Designing a nanobody against L-rhamnose mutarotase

The nanobody in this exercise covers a mostly helical surface of bacterial L-rhamnose mutarotase, where small and hydrophobic side chains lie among polar and charged ones. All structures and binding effects described here are computed, and none is measured.

The target sequence: MKCRMFSAFRLKPESVPEYVRLHQQVWPELLQVYREAGITQISCFLNGCDVVVYSEYEQEVYQQAKESLSHNSIELRWQALMQTLRDPYFQVLRFEEIFHMSALEGNL

The starting binder: EVQLQASGGGLVQAGGSLRLSCAASRSLSSFVFYGWYRQAPGKQRELVASITLNGRETYPDSVKGRFAISRDNAENTVYLQMNSLKPEDTAVYYCNTLDRRGEEFWGQGTQVTVSS

Computed backbone of the complex, before any changes:
């Protein structure tokens, strides 16, 4: 079952250029780790210091992989790096999906 | 360039303890991640402990409760305390850091051998 996740956070103003630079060439090994964990899409959007991250994942694969992913050394290193760029006083926001439409599926 | 010097390995009986040290050539505050990894013959290198700049620690289940990572900023040194050692902990142990630019650095290995 394909699921969607949306989160938001803020960067320190001085960290915005480095955040963008790191996302121009996200580590290939990290992308492979995410793919194996059932993550099928990740988009990061930026406005000023505000970042929103949209992801899609295969729920069964992701649920089986979550614990392993949380201890994966490549993921841990990437998240440690990202944490230094985020505003430590802004809590990461998680959002509940309240509407979804897909033009690529269904009876039409 | 960053130099990492790992030491403290040796031969120990099962049930014993060792403390590994990893001395860094720069202030520990210049790194965002510190890790200890091990590699036994014929096996892949695996993470056994990590600590982030903000102090978050991570351990795999195989060593949780037995191994503890710590830092001494005054000595620019990261430690791995290994207790209740088992023969399966026998491996070469490596320390690793990641800087604020995302560059990774590795120390030389130190051999840990646990006899039954």
């Amino acid at each position: 079952m394909k699921c969607r996740m949306f989160s938001a956070f803020r960067l320190k103003p001085e960290s915005v250029p480095e955040y963008v630079r790191l996302h121009q060439q996200v580590w290939p090994e990290l992308l492979q780790v995410y793919r194996e964990a059932g993550i099928t899409q990740i988009s990061c959007f930026l406005n000023g210091c505000d970042v929103v991250v949209y992801s899609e994942y295969e729920q069964e694969v992701y649920q089986q992989a979550k614990e392993s992913l949380s201890h994966n050394s490549i993921e841990l290193r990437w998240q440690a790096l990202m944490q230094t760029l985020r505003d430590p006083y802004f809590q990461v926001l998680r959002f509940e999906e309240i509407f979804h439409m897909s033009a690529l599926e269904g009876n039409l | 360039e960053v130099q990492l010097q790992a030491s403290g390995g040796g031969l120990v009986q099962a049930g014993g303890s060792l403390r590994l040290s990893c001395a860094a050539s720069r202030s520990l505050s210049s790194f965002v991640f510190y890790g200890w990894y091990r590699q036994a013959p014929g096996k892949q290198r695996e993470l056994v402990a990590s600590i982030t700049l903000n102090g978050r620690e991570t351990y795999p289940d195989s060593v949780k409760g037995r191994f503890a990572i710590s830092r001494d900023n005054a000595e620019n040194t990261v430690y791995l305390q290994m207790n209740s050692l088992k023969p399966e902990d026998t491996a070469v142990y490596y320390c690793n850091t990641l800087d604020r630019r995302g560059e990774e650095f590795w120390g030389q290995g130190t051999q840990v051998t646990v006899s039954s």

Residues are numbered sequentially along each chain, with no antibody numbering scheme. At the start, the binder's Val32 and Phe33 in CDR1 cover the helix around the target's Ala80, and its framework residues Tyr37 and Leu47 meet the target's Ser73. CDR2 lies along the same helix, while CDR3 reaches the target's Glu18, Arg21, Trp27 and Arg77. Each round edits the running best, initially the starting binder, and is compared with it.

What does aspartate in place of Thr58, in CDR2, do? Predicted binding is improved, and the edit is carried forward. Threonine rests against the target's His71 and Leu76. Aspartate keeps both contacts and adds a hydrogen bond to His71. A carboxylate is a good acceptor for a histidine NH, which probably explains the gain.

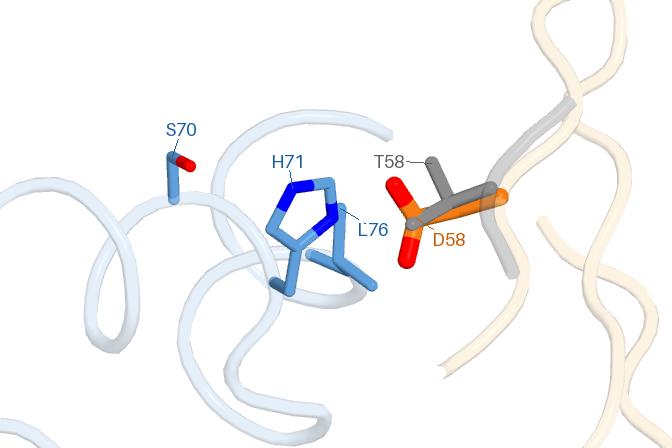
Aspartate in place of Thr58 near the target's Ser70, His71 and Leu76, with the old side chain gray, the new one orange and target residues blue. Here and below, any dashes link polar atoms that lie close in one sampled model; the text follows the consensus of the predictions, so the two can differ.

How does glycine in place of Leu98, in CDR3, fare? It ranks far lower and is dropped. Leucine lies against the target's Trp27 and Arg77, and with glycine the binder cannot be placed reliably. Glycine removes the hydrophobic side chain and loosens the backbone, and either effect could contribute.

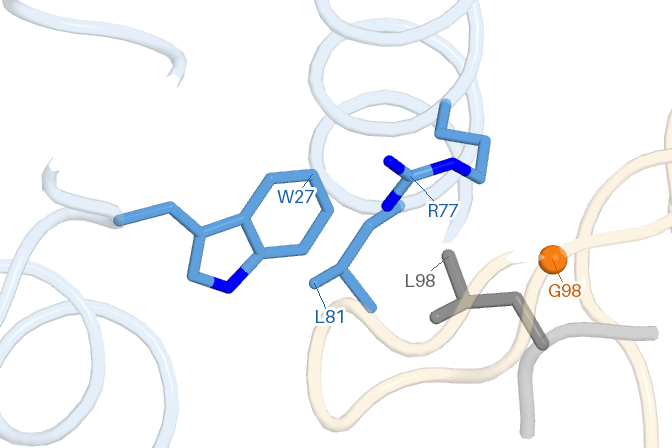
Glycine in place of Leu98, with the target's Trp27, Arg77 and Leu81.

What about tryptophan in place of Val32 with glutamine in place of Phe33, both in CDR1? The pair is predicted to bind far worse. Valine touches the target's Ala80, Leu81 and Thr84, and phenylalanine covers Leu76, Arg77 and Ala80. The variant's position on the target is uncertain. Tryptophan may crowd the helix, and glutamine may suit this largely nonpolar patch poorly, but their effects cannot be separated.

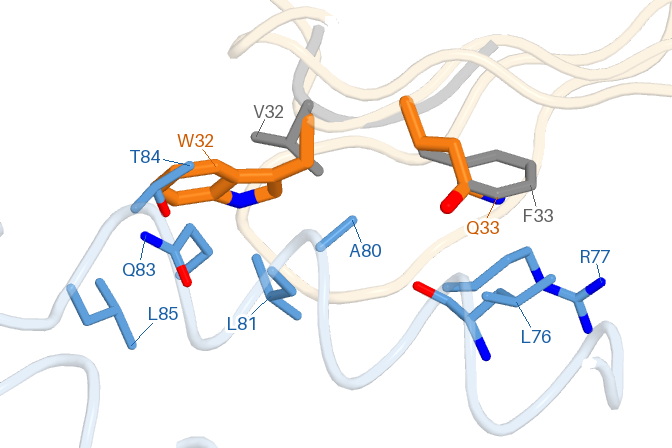
Tryptophan in place of Val32 and glutamine in place of Phe33, laid onto the earlier pose by the target's helix from Leu76 to Leu85.

How does CDR2 respond to alanine in place of Thr52 and serine in place of Leu53? The variant comes out ahead in the prediction and becomes the running best. Alanine touches the target's Ala80, as threonine does. Leucine has no lasting contact, whereas serine hydrogen-bonds to the target's Gln83, and the binder's Asn54 now settles against that glutamine too. The new polar pairing is a plausible cause, though alanine may also help.

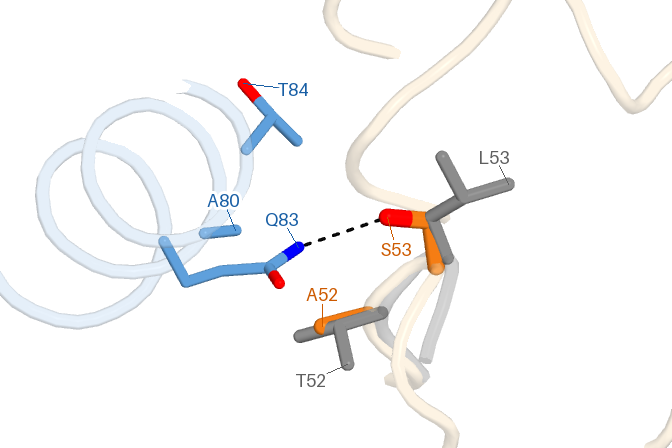
Alanine in place of Thr52 and serine in place of Leu53, with the target's Ala80, Gln83 and Thr84.

What follows from leucine in place of Asn54, in CDR2, and methionine in place of Asp99, in CDR3? Predicted binding is greatly reduced. Leucine still meets the target's Gln83, and position 99 only grazes Leu81 before and after. The losses lie elsewhere: the binder's Ser53 loses its hydrogen bond to Gln83, and its Arg101 and Glu104 no longer sit snugly against the target's Arg21 and Arg77. Either edit might shift the loops.

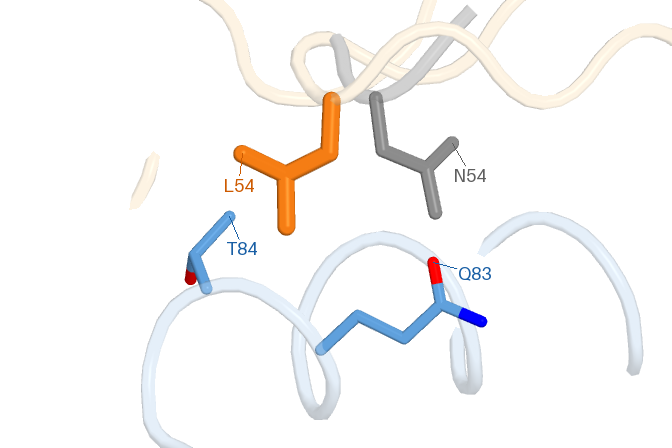
Leucine in place of Asn54, with the target's Gln83 and Thr84.

What happens with glutamine in place of Phe33 and glutamate in place of Arg101, in CDR3? The combination is predicted to be strongly deleterious. Arg101 forms a salt bridge with the target's Glu18 and a backbone hydrogen bond with Arg21, lying against that arginine despite their like charges. The variant has no dependable pose. Glutamate could repel Glu18, but the ring at position 33 is also gone, so the cause is unresolved.

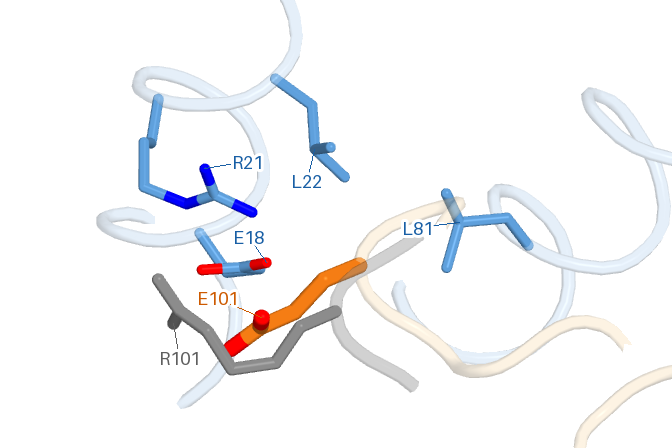
Glutamate in place of Arg101, laid onto the earlier pose, with the target's Glu18, Arg21, Leu22 and Leu81.

How do serine in place of Asn54 and tryptophan in place of Glu104, in CDR3, compare? Together they rank far lower. In the running best, asparagine touches the target's Gln83, and glutamate lies along Arg77 and forms a salt bridge with it. The prediction finds no convincing placement for the variant. Tryptophan removes a charge and adds bulk, while serine shortens the reach toward Gln83, and any of these could matter.

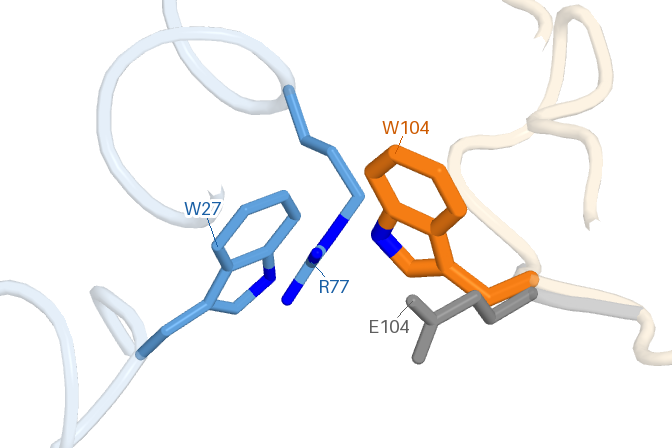
Tryptophan in place of Glu104, laid onto the earlier pose, with the target's Trp27 and Arg77.

What is the effect of leucine in place of Arg56, in CDR2? Predicted binding is essentially unchanged, so the running best keeps arginine. That side chain only brushes the target's Ser70 and Leu76, and leucine makes no persistent contact. The position appears to contribute little.

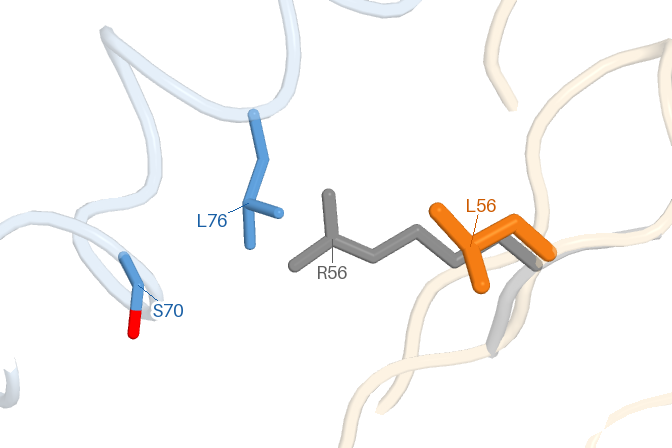
Leucine in place of Arg56, with the target's Ser70 and Leu76.

Where do methionine in place of Phe33 and valine in place of Leu98 leave the design? It comes out behind in the prediction. Methionine covers the same target residues as phenylalanine, but the shorter valine keeps only Arg77 and loses Trp27. The binder's Tyr37 also loses a hydrogen bond to Arg77, and its Arg101 loses the salt bridge to Glu18 and the backbone hydrogen bond to Arg21. Reach at position 98 may help seat CDR3, although methionine could share the blame.

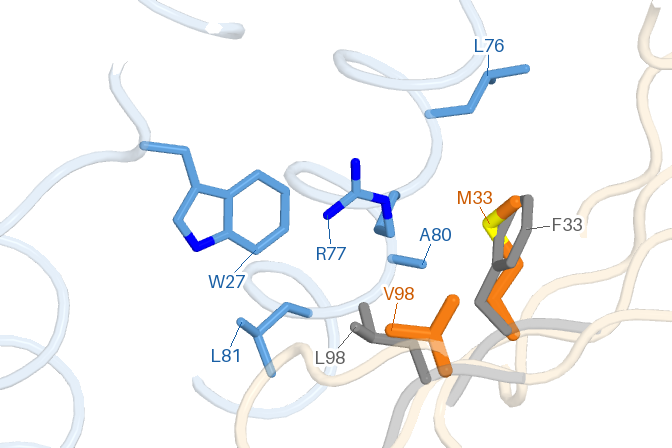
Methionine in place of Phe33 and valine in place of Leu98, with the target's Trp27, Leu76, Arg77, Ala80 and Leu81.

What comes of isoleucine in place of Leu98 and alanine in place of Arg101? This variant is predicted to bind far worse. It cannot be positioned with confidence, so its contacts are unknown. Alanine cannot pair with the target's Glu18 as arginine does, and isoleucine, which branches closer to the backbone, may fit Trp27 and Arg77 less well than leucine.

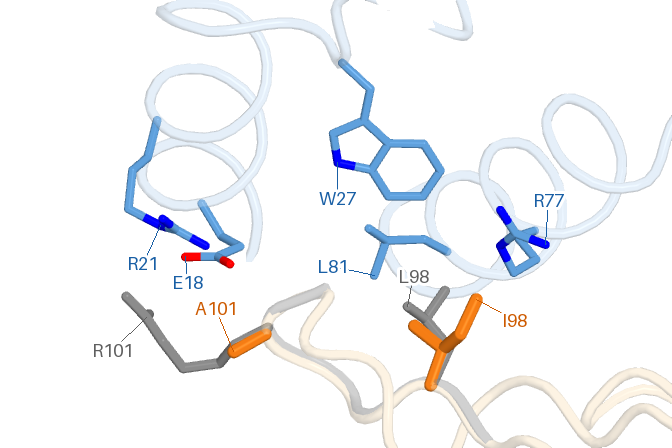
Isoleucine in place of Leu98 and alanine in place of Arg101, laid onto the earlier pose, with the target's Glu18, Arg21, Trp27 and Arg77.

What if CDR2 takes leucine in place of Ser53 and threonine in place of Asp58? Predicted binding is sharply reduced. Both edits restore starting residues. Leucine gives up the hydrogen bond to the target's Gln83 for a glancing contact with Thr84, and threonine still touches His71 and Leu76 but loses the hydrogen bond to His71. This supports the inference that CDR2 benefits from polar partners for the helix.

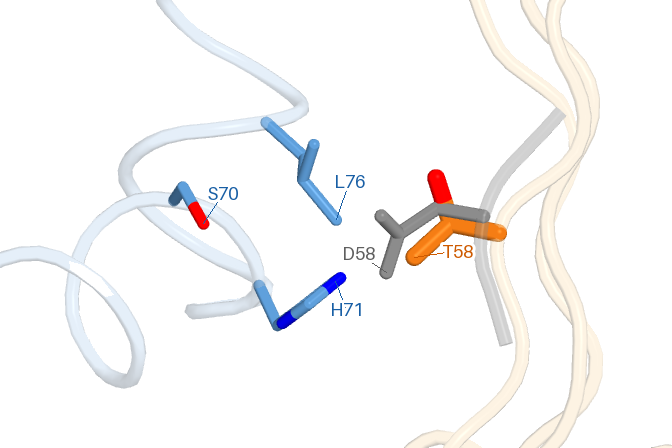
Threonine in place of Asp58, with the target's Ser70, His71 and Leu76.

How does CDR3 take lysine in place of Arg101 and glutamate in place of Gly102? The pair ranks far lower. Arginine engages the target's Glu18 and Arg21, and glycine just skims Trp27 and Leu81, but the variant yields no trustworthy pose. Lysine keeps the positive charge, so arginine's shape may matter. Equally, the loop may need glycine's flexibility or lack room for a charged side chain there.

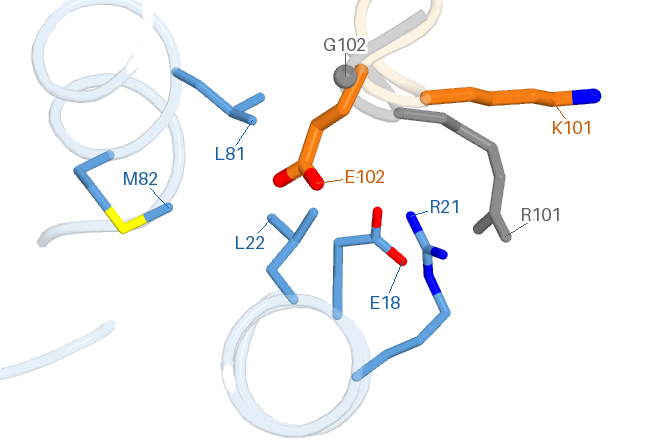
Lysine in place of Arg101 and glutamate in place of Gly102, laid onto the earlier pose, with the target's Glu18, Arg21, Leu81 and Met82.

What do histidine in place of Arg101 and tryptophan in place of Glu104 bring? They are predicted to be strongly deleterious, and the binder's placement is again uncertain. The original residues form salt bridges with the target's Glu18 and Arg77, respectively. Histidine is shorter than arginine and usually uncharged, and tryptophan is neutral, so neither is likely to reproduce those pairings.

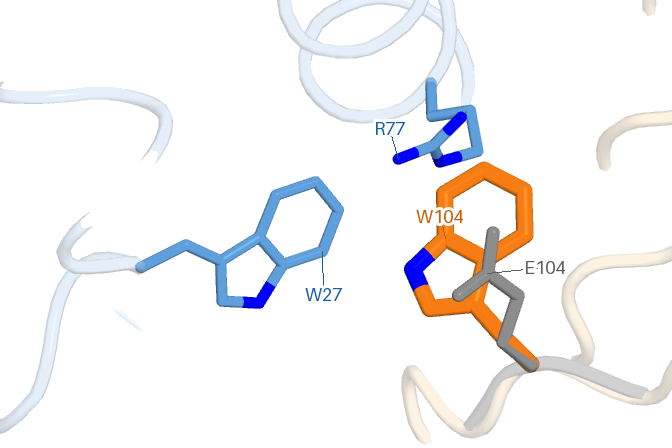
Tryptophan in place of Glu104, laid onto the earlier pose, with the target's Trp27 and Arg77.

What is predicted for methionine in place of Leu98 and aspartate in place of Arg101? The variant comes out far behind, in a different pose. Methionine meets the target's Val92 instead of Trp27 and Arg77. Aspartate leaves Glu18 and Arg21 to touch Met5 and Tyr62, forming a hydrogen bond with Tyr62, a salt bridge with Lys66 and a backbone hydrogen bond with Arg94. Plausible contacts at another site need not make up for leaving the original one.

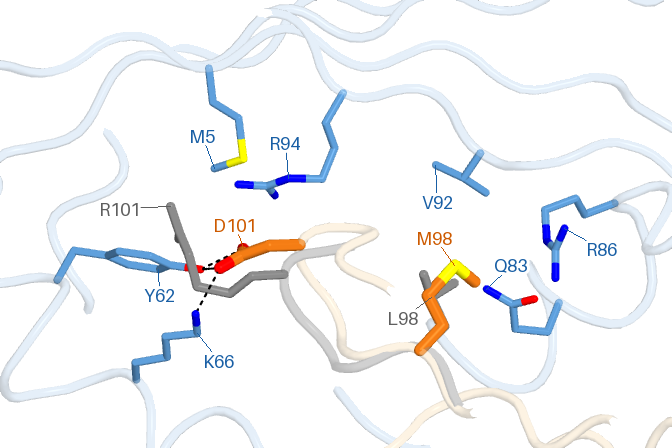
Methionine in place of Leu98 and aspartate in place of Arg101, with the old binder laid onto the new pose by the target's Met5, Tyr62, Lys66, Val92 and Arg94.

What about aspartate in place of Asn96 with leucine in place of Glu104, both in CDR3? This variant is predicted to bind better and becomes the running best. Asparagine makes only slight contact with the target's Arg77, whereas aspartate forms a salt bridge with it. Leucine gives up glutamate's salt bridge but still lies along the arginine. The charge partner thus moves to position 96, and leucine may suit the arginine's nonpolar stem, though neither edit is tested alone.

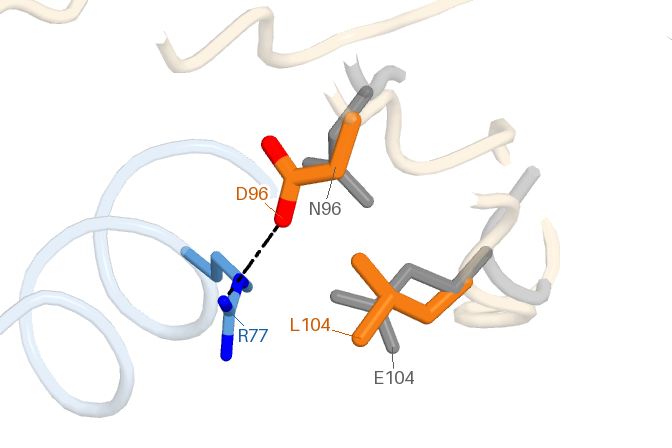
Aspartate in place of Asn96 and leucine in place of Glu104, with the target's Arg77.

How do leucine in place of Ser53 and isoleucine in place of Leu104 perform? They rank lower and are not kept. Isoleucine preserves the contact with the target's Arg77, while leucine at position 53 again trades the Gln83 hydrogen bond for a light touch on Thr84. That lost bond is the likelier cause, but isoleucine's shape may contribute.

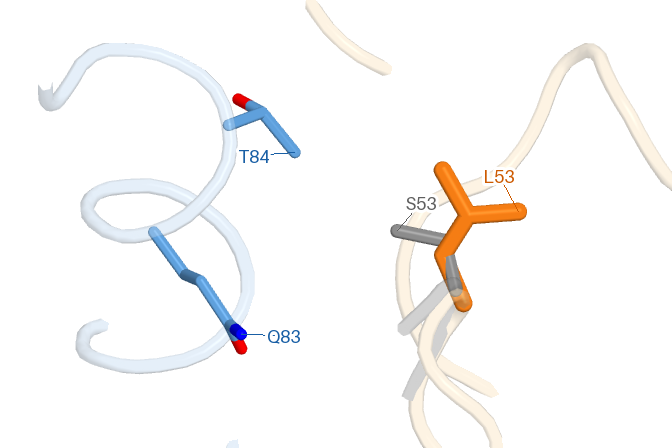
Leucine in place of Ser53, with the target's Gln83 and Thr84.

What does glutamate in place of Asp99 do? Predicted binding is greatly reduced. Both residues carry the same charge and only graze the target's Leu81, so local contacts do not explain the drop. Elsewhere, the binder's Val32 loses contact with the target's Ala80, and its Ser53 and Asn54 lose hydrogen bonds to Gln83. Aspartate may help hold the binder's loops in shape, which would also fit the earlier result with methionine here.

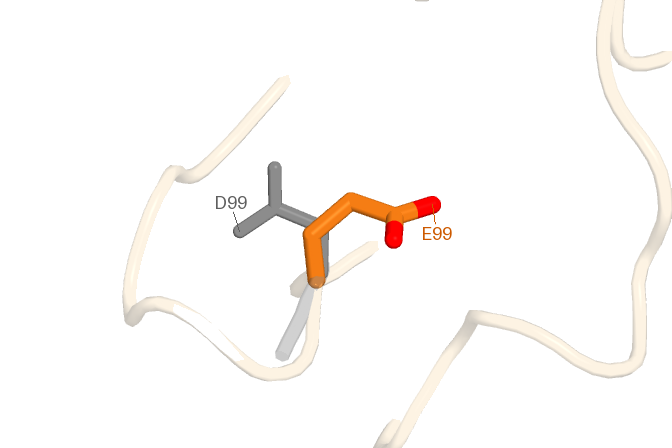
Glutamate in place of Asp99, with no target residue close enough to be drawn.

The overall best design carries alanine in place of Thr52, serine in place of Leu53, aspartate in place of Thr58, aspartate in place of Asn96 and leucine in place of Glu104. It ranks far higher than the starting binder, and its interface is predicted with confidence.

Its sequence: EVQLQASGGGLVQAGGSLRLSCAASRSLSSFVFYGWYRQAPGKQRELVASIASNGREDYPDSVKGRFAISRDNAENTVYLQMNSLKPEDTAVYYCDTLDRRGELFWGQGTQVTVSS

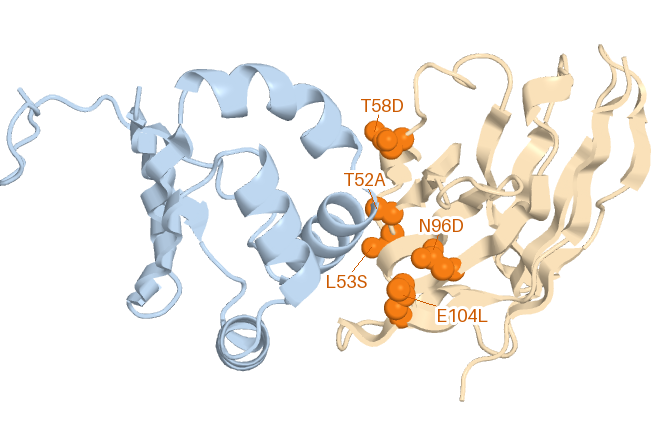
The final complex, with the target pale blue, the binder pale orange and side chains that differ from the start as orange spheres.

The predictions favor a binder that surrounds the target's Arg77, with aspartate at binder position 96 for its charge, Tyr37 for a hydrogen bond, and leucines at 98 and 104 alongside it, the first also reaching Trp27. They favor hydrophobic cover around the target's Ala80 from the binder's Val32 and Phe33, with a small residue at 52. Short polar side chains suit either end of that patch: aspartate at 58 for the target's His71, and serine and asparagine at 53 and 54 for its Gln83. Arginine at 101 pairs with the target's Glu18, and every variant lacking it ranks far lower, though each carries a second edit.

The predictions argue against glycine at binder position 98 and against replacing Asp99, even with the closely related glutamate. Less certainly, since they appear only in paired edits, glutamine at 33, leucine at 53 and tryptophan at 32 or 104 are also best avoided.